Designing a minibinder against a Chloroflexota signal peptidase I

This site on signal peptidase I from Chloroflexota asks a binder to satisfy several kinds of chemistry at once. A target strand offers backbone groups for hydrogen bonding, hydrophobic side chains lie beside it, and acidic and basic residues sit nearby. A 67-residue minibinder has to cover the oily surface without stranding the polar groups. All structures and outcomes here are computational predictions, and none is a laboratory measurement.

The target sequence, possibly a single domain of the protein: MTNFRSLIIPFIKNLLNILIFRKNYMIFKISEINSNSMEPNFHEGSYYLLRKISDFSKIKRNDVVVYFCDIHSINHIKRAVALPNENLKIIDKYFFVNQEKIQNISIPFSVNFDCDIGENEYFMLSDNTSLFGKSCDSVKTGPIKKENILGSII

The starting binder: MTREEIRERVLAKLARERFAPPRSGSRWSLTVQIEDDDGEPVAYVVEYTGDDGDPPDLRIRPYRPDE

Folding the sequences together gives this model.
């Protein structure tokens, strides 16, 4: 007989955790302005659960992050590819974090770029590589300050 | 070329490639290749020193291969 408790108990515990700690979560809708920036993984008009950033819930590498963009005064969704106190370089169209090449990521132009990520900063990229430097990503704006981060998508 | 001509050509190339200088508190540098008056490639380094002027204070210097 299938162990019904092993399937249901973790599911119920996860639901109770979200209900009890719901102030640590919010719902985020991908707007038309952010439309295809995270394609194919995230879609315009869809809703996603966001875990708010806090001292106990920090952003990890490759987390999908929602942050406020001062330039456009809107919230953007991007992937955190470099963390605080790391170095990011662009060499011959490819990104390197701490001298390790980020796989399958390139930019459409030939510049060499070198940026040390600050103590409270993150470097953000779209999943849609055709938008590097065109959307409000860190190629365009530089690293994003932690204080502008709302949270990460679960 | 004069310093102002160099600056114009560097910024024009960045605009053509749709690379706007970042507006960040972090220091950064990038290397840009332009053509001089004879059509020969010449490289320059564009640096942001972390000073948030309006416009941002960008420094442009010749590229040195040993760096």
């Amino acid at each position: 007989m299938t162990n019904f408790r092993s399937l249901i108990i973790p599911f119920i515990k996860n639901l109770l955790n979200i209900l009890i700690f719901r102030k640590n979560y919010m719902i985020f809708k991908i707007s038309e302005i952010n439309s295809n920036s995270m394609e194919p993984n995230f879609h315009e008009g869809s809703y996603y659960l966001l875990r708010k950033i806090s001292d106990f819930s920090k952003i990890k590498r490759n987390d999908v992050v929602v942050y406020f963009c001062d330039i456009h005064s809107i919230n953007h969704i991007k992937r955190a590819v470099a963390l605080p106190n790391e170095n990011l370089k662009i060499i011959d169209k490819y990104f390197f974090v701490n001298q390790e090449k980020i796989q399958n990521i390139s930019i459409p132009f030939s510049v060499n770029f070198d940026c040390d990520i600050g103590e409270n900063e993150y470097f953000m990229l779209s999943d849609n590589t055709s938008l590097f430097g065109k959307s409000c990503d860190s190629v365009k704006t530089g690293p994003i300050k932690k204080e502008n981060i709302l949270g990460s998508i679960i | 070329m004069t310093r102002e001509e160099i600056r114009e050509r560097v910024l024009a190339k960045l605009a053509r490639e749709r690379f706007a200088p970042p507006r960040s508190g972090s220091r950064w540098s990038l290397t840009v290749q332009i053509e001089d008056d004879d059509g020969e490639p010449v490289a320059y380094v564009v640096e942001y020193t972390g000073d948030d002027g309006d416009p941002p204070d960008l420094r442009i210097r010749p590229y040195r291969p040993d760096e």

At the start, Ser29 and Thr31 in the binder's first strand pair with the backbone of target Asp114 and Asn112, while binder Trp28 and Leu30 lie against target Phe113. In the preceding loop, binder Phe19 meets target Phe109, Phe113 and Val139. Each round makes replacements in the working design, the best so far, and is compared with it. Residues numbered above 67 always belong to the target.

Round 1 tries A20G, which scores about level with the starting design. Alanine and glycine at this loop position both only graze target Val139 and Lys140, so losing the methyl group makes little difference. Ala20 stays.

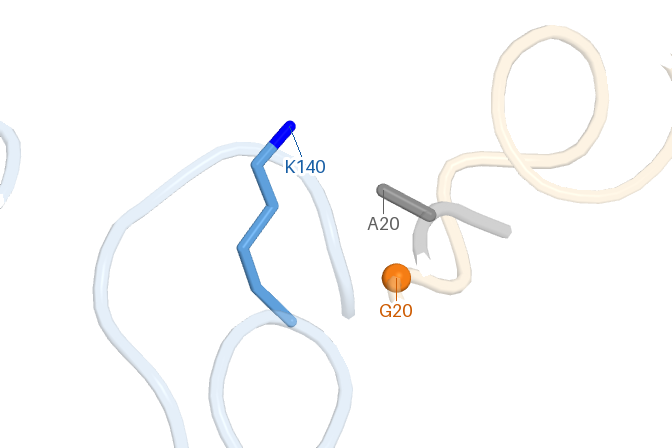
A20G beside target Lys140, with the old side chain in gray, the new one in orange and target residues in blue. The close-ups each come from a single predicted structure, whose polar contacts are dashed; the text goes by what most predictions agree on, which may be fewer bonds.

In round 2, R27V is expected to hurt and is dropped. Arg27, in the binder's first strand, lightly brushes target Asp114, Cys115 and Asp116, and with valine the binder cannot be placed reliably. A positive charge may be useful beside these aspartates even without close contact.

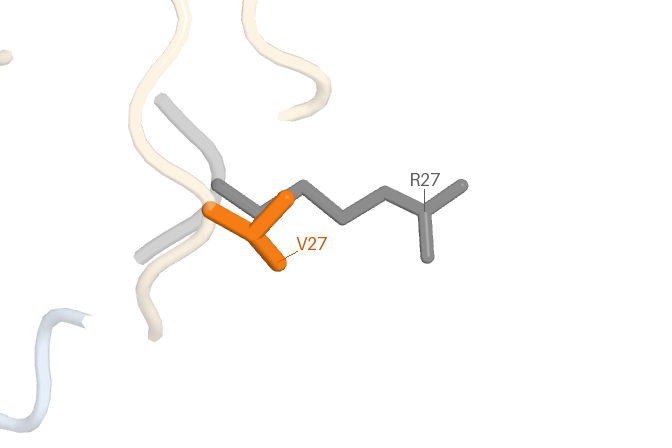
R27V, with the variant overlaid on the earlier pose and no target residue near enough to draw.

Round 3, G25E+W28V, is predicted to stabilize the complex and becomes the working design. Gly25 hardly reaches target Glu121. Glu25 rests against Gly118 and Glu121, hydrogen-bonds to the backbone of Glu119 and Asn120, and bonds to Glu121 through its own backbone, though it brings like charges together. In the strand, Val28 keeps tryptophan's contacts with target Phe113 and Cys115, so a large ring seems unnecessary. Binder Glu17 gains a hydrogen bond to Ser110 and Ser26 engages Ile117 and Gly118, while Pro22 leaves Gly142. Neither replacement can be credited alone.

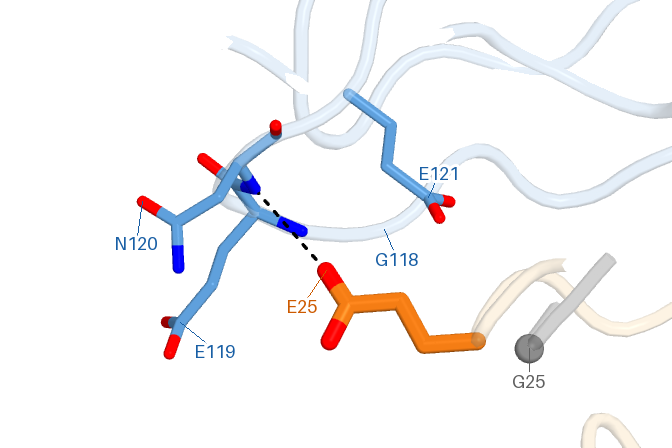
G25E with target Gly118, Glu119, Asn120 and Glu121.

A20Y+V28P, in round 4, scores below the working design and is discarded. Tyr20 gives up alanine's faint loop contact with target Lys140. Pro28 still meets Phe113 and Cys115, but the binder shifts: Pro22 gains contacts while the hydrogen bonds from Glu17 to Ser110 and from Arg23 to Thr141 disappear. Proline lacks a backbone NH and may distort the strand, although the tyrosine could also be responsible.

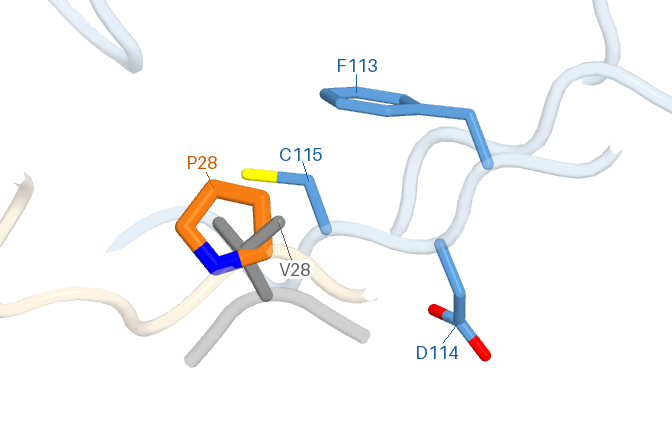
V28P with target Phe113, Asp114 and Cys115.

Round 5 gives a much poorer predicted binder, S24H+V28K, which is not kept. Loop residue Ser24 sits at the fringe of target Glu121 and Pro143, and Val28 covers Phe113 and Cys115. The variant has no dependable placement. Lysine would put a charge on a hydrophobic patch, and histidine may crowd the loop.

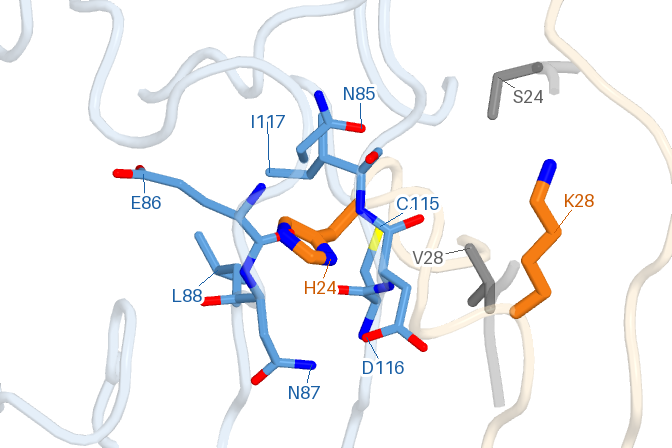
V28K and S24H overlaid on the earlier pose, with target residues including Cys115, Asp116 and Ile117.

The round 6 pair, R18L+P21Y, is expected to hurt badly and is set aside. In the binder loop, Arg18 only skims target Lys140 and Pro21 has no consistent partner, yet the variant's position becomes uncertain. The contacts do not explain this, though proline may help hold the loop's shape.

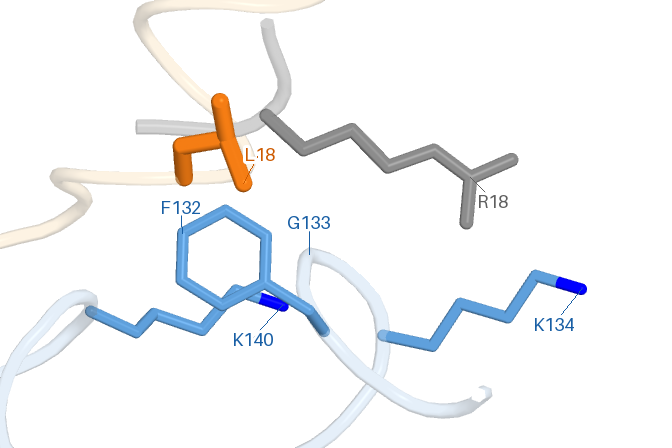
R18L near target Phe132, Gly133, Lys134 and Lys140.

In round 7, E25D+R27Q is predicted to destabilize the complex severely and is dropped. In the working design, Glu25 reaches the target loop from Gly118 to Glu121, and Arg27 pairs its backbone with Asp116. No reliable pose emerges for the variant. Aspartate keeps the charge but shortens the reach, and glutamine removes a positive charge beside an acid. Either might matter.

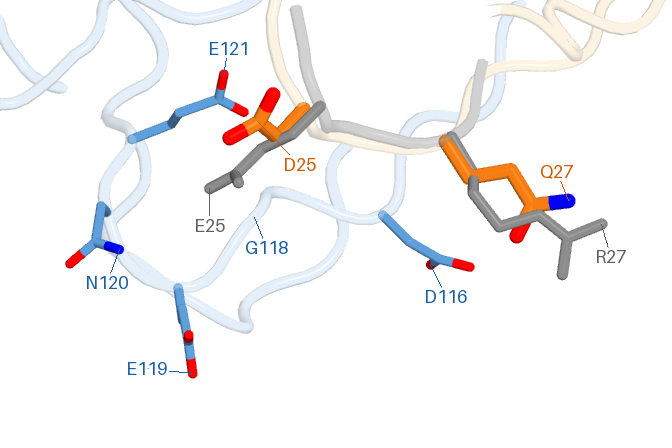
E25D and R27Q overlaid on the earlier pose, near target Asp116 and Gly118 through Glu121.

R23F+S24G scores far below the working design in round 8 and is rejected. Arg23 makes a backbone hydrogen bond with target Thr141, and Ser24 lies loosely by Glu121 and Pro143. The variant cannot be docked convincingly. Phenylalanine could in principle make the same backbone bond, so the cause may be lost charge or a change in loop shape, which glycine would make more flexible.

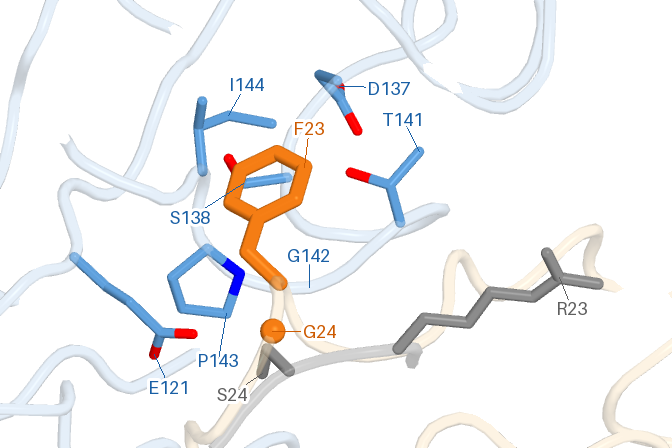
R23F and S24G overlaid on the earlier pose, with target residues including Glu121, Thr141 and Pro143.

Round 9 brings S26A+L30F, a poorer predicted binder that is not carried forward. Loop residue Ser26 nestles against target Ile117 and Pro143 and hydrogen-bonds to Gly118 and Glu121. Alanine, lacking the hydroxyl, touches only Asp116. In the strand, Phe30 meets Phe113 just as leucine does. Binder Arg23 gains a salt bridge to Asp70, but Phe19 leaves Phe109, Val28 leaves Cys115 and Glu17 loses Ser110. The broken serine network is a plausible cause, as is the added bulk at position 30.

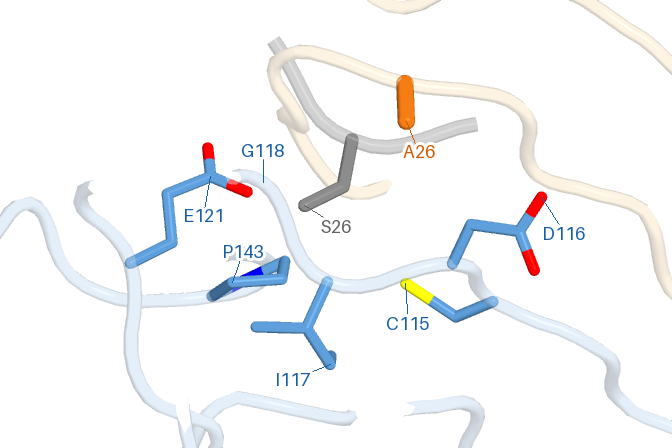
S26A with target residues including Ile117, Gly118, Glu121 and Pro143.

With R27E+S29D, round 10 is expected to hurt greatly, and the pair is abandoned. Arg27 and Ser29 pair through their backbones with target Asp116 and Asp114, whereas the variant finds no trustworthy pose. Each new carboxylate would lie next to a target aspartate, making repulsion a likely explanation.

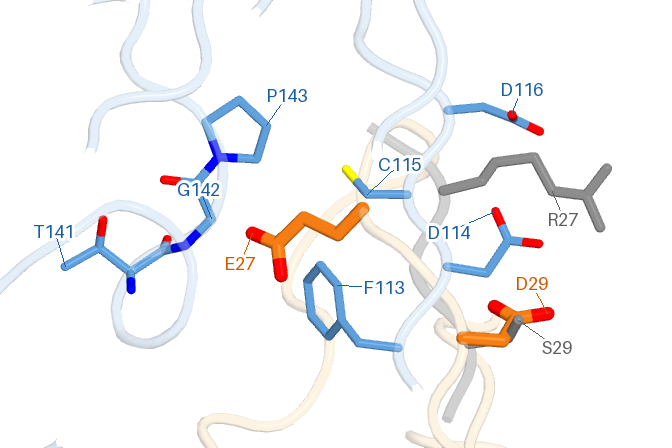
R27E and S29D overlaid on the earlier pose, with target residues including Asp114 and Asp116.

Round 11 tests S24L alone, which is predicted to destabilize the complex sharply. Serine has only glancing contact with target Glu121 and Pro143, but leucine leaves the binder without a credible placement, so Ser24 stays. Together with the histidine and glycine variants, this suggests that a small polar side chain supports the loop's shape, although only leucine isolates the position.

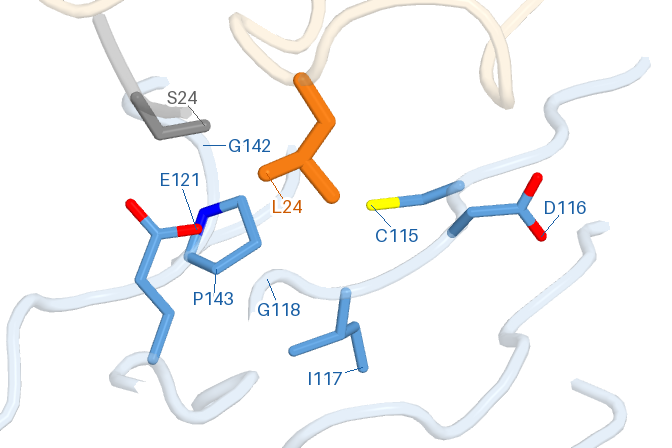
S24L overlaid on the earlier pose, with target residues including Ile117, Glu121 and Pro143.

S24M+R27Y, in round 12, is a far poorer predicted binder and is discarded. It replaces the serine near target Pro143 and the arginine paired with Asp116, and the resulting pose is unreliable. Both positions have already suffered from single replacements, so either the larger loop residue or the lost charge could contribute.

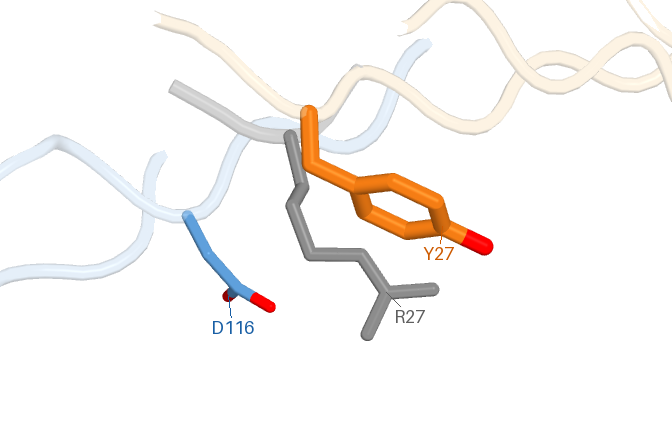
R27Y overlaid on the earlier pose, beside target Asp116.

Round 13 moves to the binder's first helix with K13H+E17R, which scores far lower and is dropped. Lys13 just brushes target Ser110, while Glu17 hydrogen-bonds to it. The variant's placement is uncertain. Arginine reverses the charge and may be unable to reproduce that bond, but histidine's share is unknown.

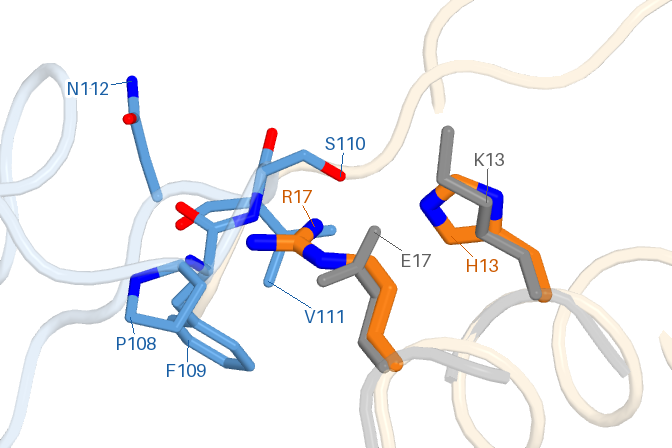
E17R and K13H overlaid on the earlier pose, near target Pro108 through Asn112.

In round 14, E25R is expected to hurt, so glutamate stays. Arg25 keeps the backbone hydrogen bond to target Glu121 but loses the close fit against Gly118 and Glu121 and the bonds to Glu119 and Asn120. Binder Leu30 gains contact with Val111. Removing a like-charge pair looks attractive, but here glutamate's fit to the target loop apparently counts for more.

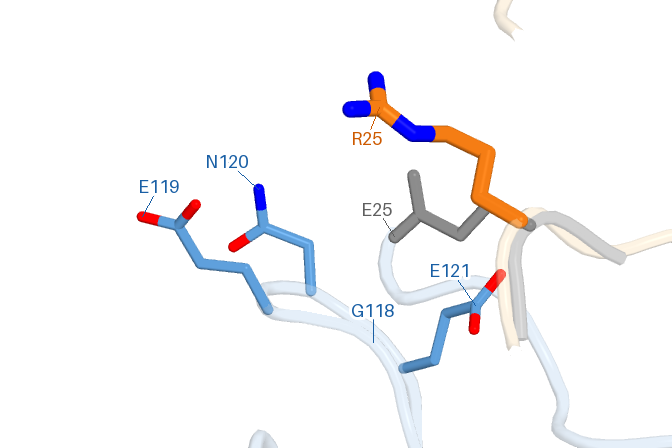
E25R with target Gly118, Glu119, Asn120 and Glu121.

The S26F+R27H variant of round 15 is predicted to destabilize the complex strongly and is not kept. No dependable pose remains to show Ser26's bonds to target Gly118 and Glu121 or Arg27's pairing with Asp116. Phenylalanine, like alanine, lacks the hydroxyl and is probably too bulky as well, while histidine is usually uncharged.

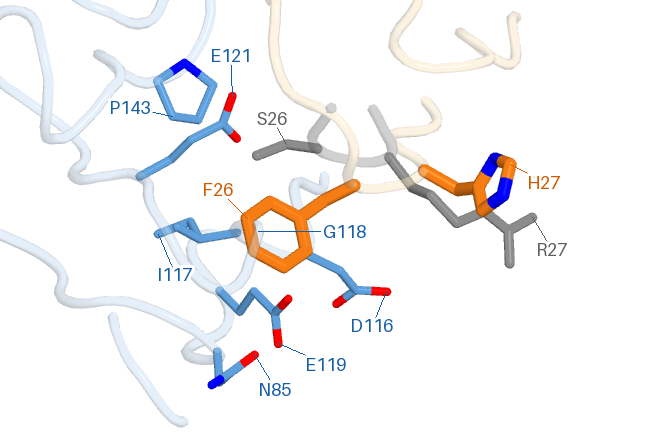
S26F and R27H overlaid on the earlier pose, with target residues including Asp116, Gly118 and Glu121.

Round 16, S24P+L30I, scores well below the working design, a large setback, and is rejected. Ser24 borders target Pro143 and Leu30 lies on Phe113, but the variant cannot be positioned with confidence. Proline restricts the loop backbone and isoleucine branches closer to the strand. Given the sensitivity of position 24, the result says little about isoleucine itself.

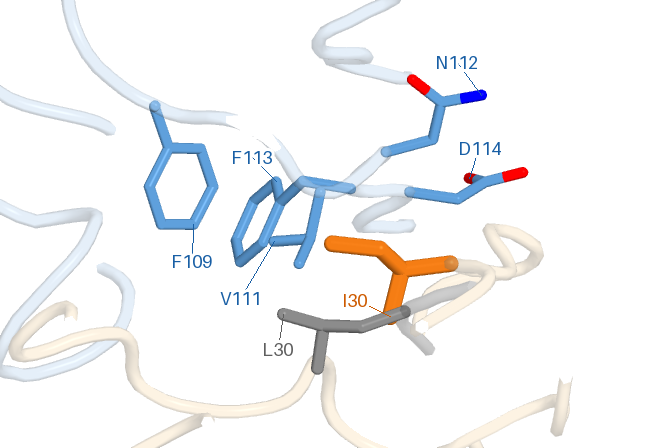
L30I overlaid on the earlier pose, with target residues including Val111 and Phe113.

R18G+E40R yields a better predicted binder in round 17 and becomes the working design. Arg18 grazes target Lys140, and Gly18 grazes both Lys140 and Gly133. Position 40, in the binder's second strand, has no lasting target contact before or after. These contacts do not account for the gain. Glycine may free the loop or relieve repulsion from Lys140, and Arg40 may act through overall charge, but the two are not tested separately.

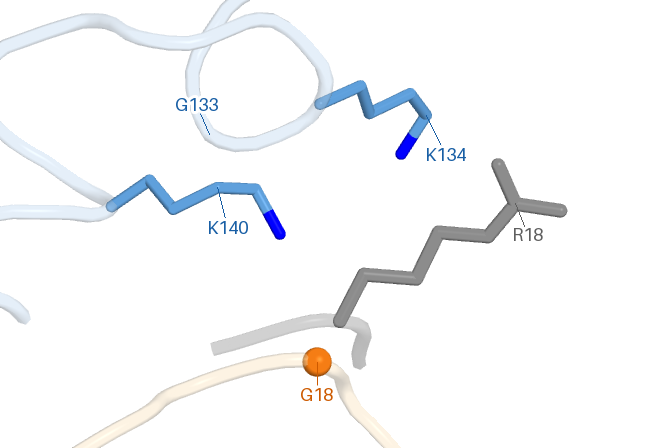
R18G with target Gly133, Lys134 and Lys140.

In round 18, L11N+E17L is expected to hurt considerably and is set aside. Both positions lie in the first helix, and position 11 stays clear of the target. Leu17 trades glutamate's hydrogen bond to Ser110 for a backbone bond to Lys140, whose backbone Ala20 also engages. Meanwhile binder Phe19 leaves Phe109 and Val111, and Arg23 loses Thr141. Leucine's side chain cannot hydrogen-bond, and asparagine may weaken the binder's own fold.

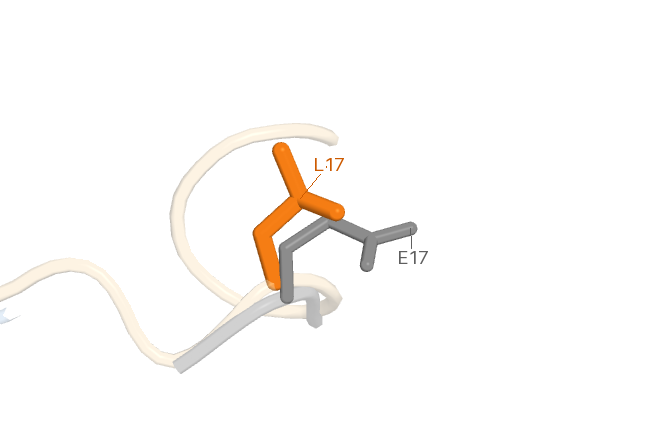
E17L, with the old binder overlaid on the new pose and no target residue near enough to draw.

Round 19 returns to A20G, which is now predicted to stabilize the complex and is kept. Where alanine only skims target Lys140, Gly20 forms a hydrogen bond with it, backbone to backbone. Binder Glu17 adds contacts with Val111 and the Ser110 backbone, and Phe19 reaches Ile90, although Glu25 loosens its hold on Gly118, Asn120 and Glu121. The same replacement is neutral in round 1, so its value depends on the intervening changes. Perhaps Gly18 and Gly20 together let the loop settle closer.

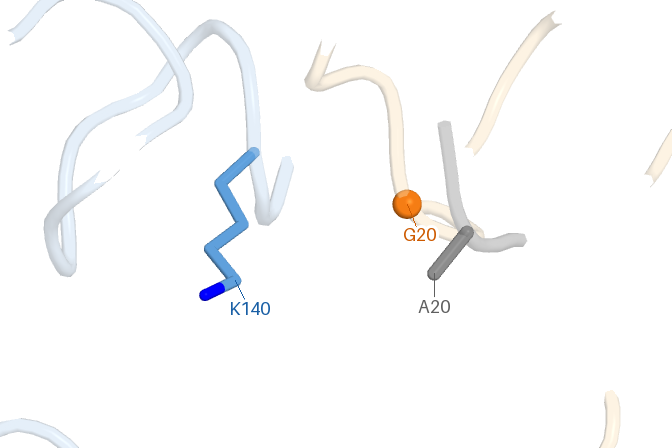
A20G beside target Lys140.

The best design overall carries R18G+A20G+G25E+W28V+E40R. It scores far above the start and has a confidently predicted interface.

Its sequence: MTREEIRERVLAKLAREGFGPPRSESRVSLTVQIEDDDGRPVAYVVEYTGDDGDPPDLRIRPYRPDE

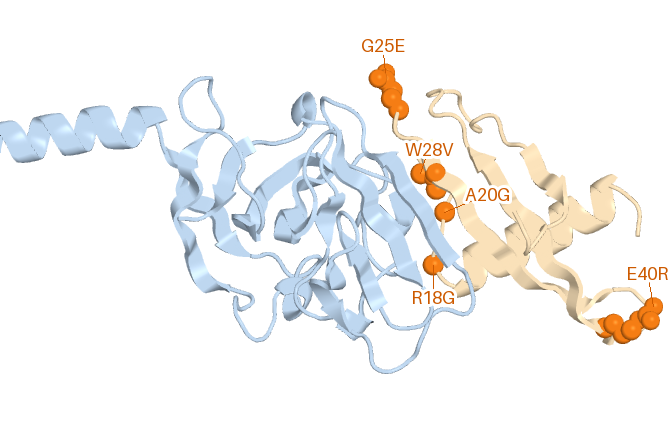
The final complex, with the target in pale blue, the binder in pale orange and side chains that differ from the start as orange spheres.

The predictions favor a binder strand that pairs with this target's backbone, with Arg27, Ser29 and Thr31 opposite Asp116, Asp114 and Asn112. Arginine is preferred at position 27, where it forms a salt bridge to Asp116 in the final model. Hydrophobic side chains cover the neighboring surface: Val28 on Phe113 and Cys115, Leu30 on Val111 and Phe113, and Leu14 and Val32 on Val111. Phe19, never varied, spans Ile90, Phe109, Val111, Phe113 and Val139.

In the helix and loop, the predictions favor Glu17 for hydrogen bonding to target Ser110, Gly20 in the presence of Gly18 for reaching the Lys140 backbone, and an intact backbone bond from Arg23 to Thr141. Small polar serines suit positions 24 and 26 beside Pro143 and Glu121, and glutamate outperforms arginine at 25. They argue against bulk at 24 and losing the positive charge at 27. Paired replacements also warn, less conclusively, against acids facing the target's aspartates, lysine or proline at 28, and losing the hydroxyl at 26.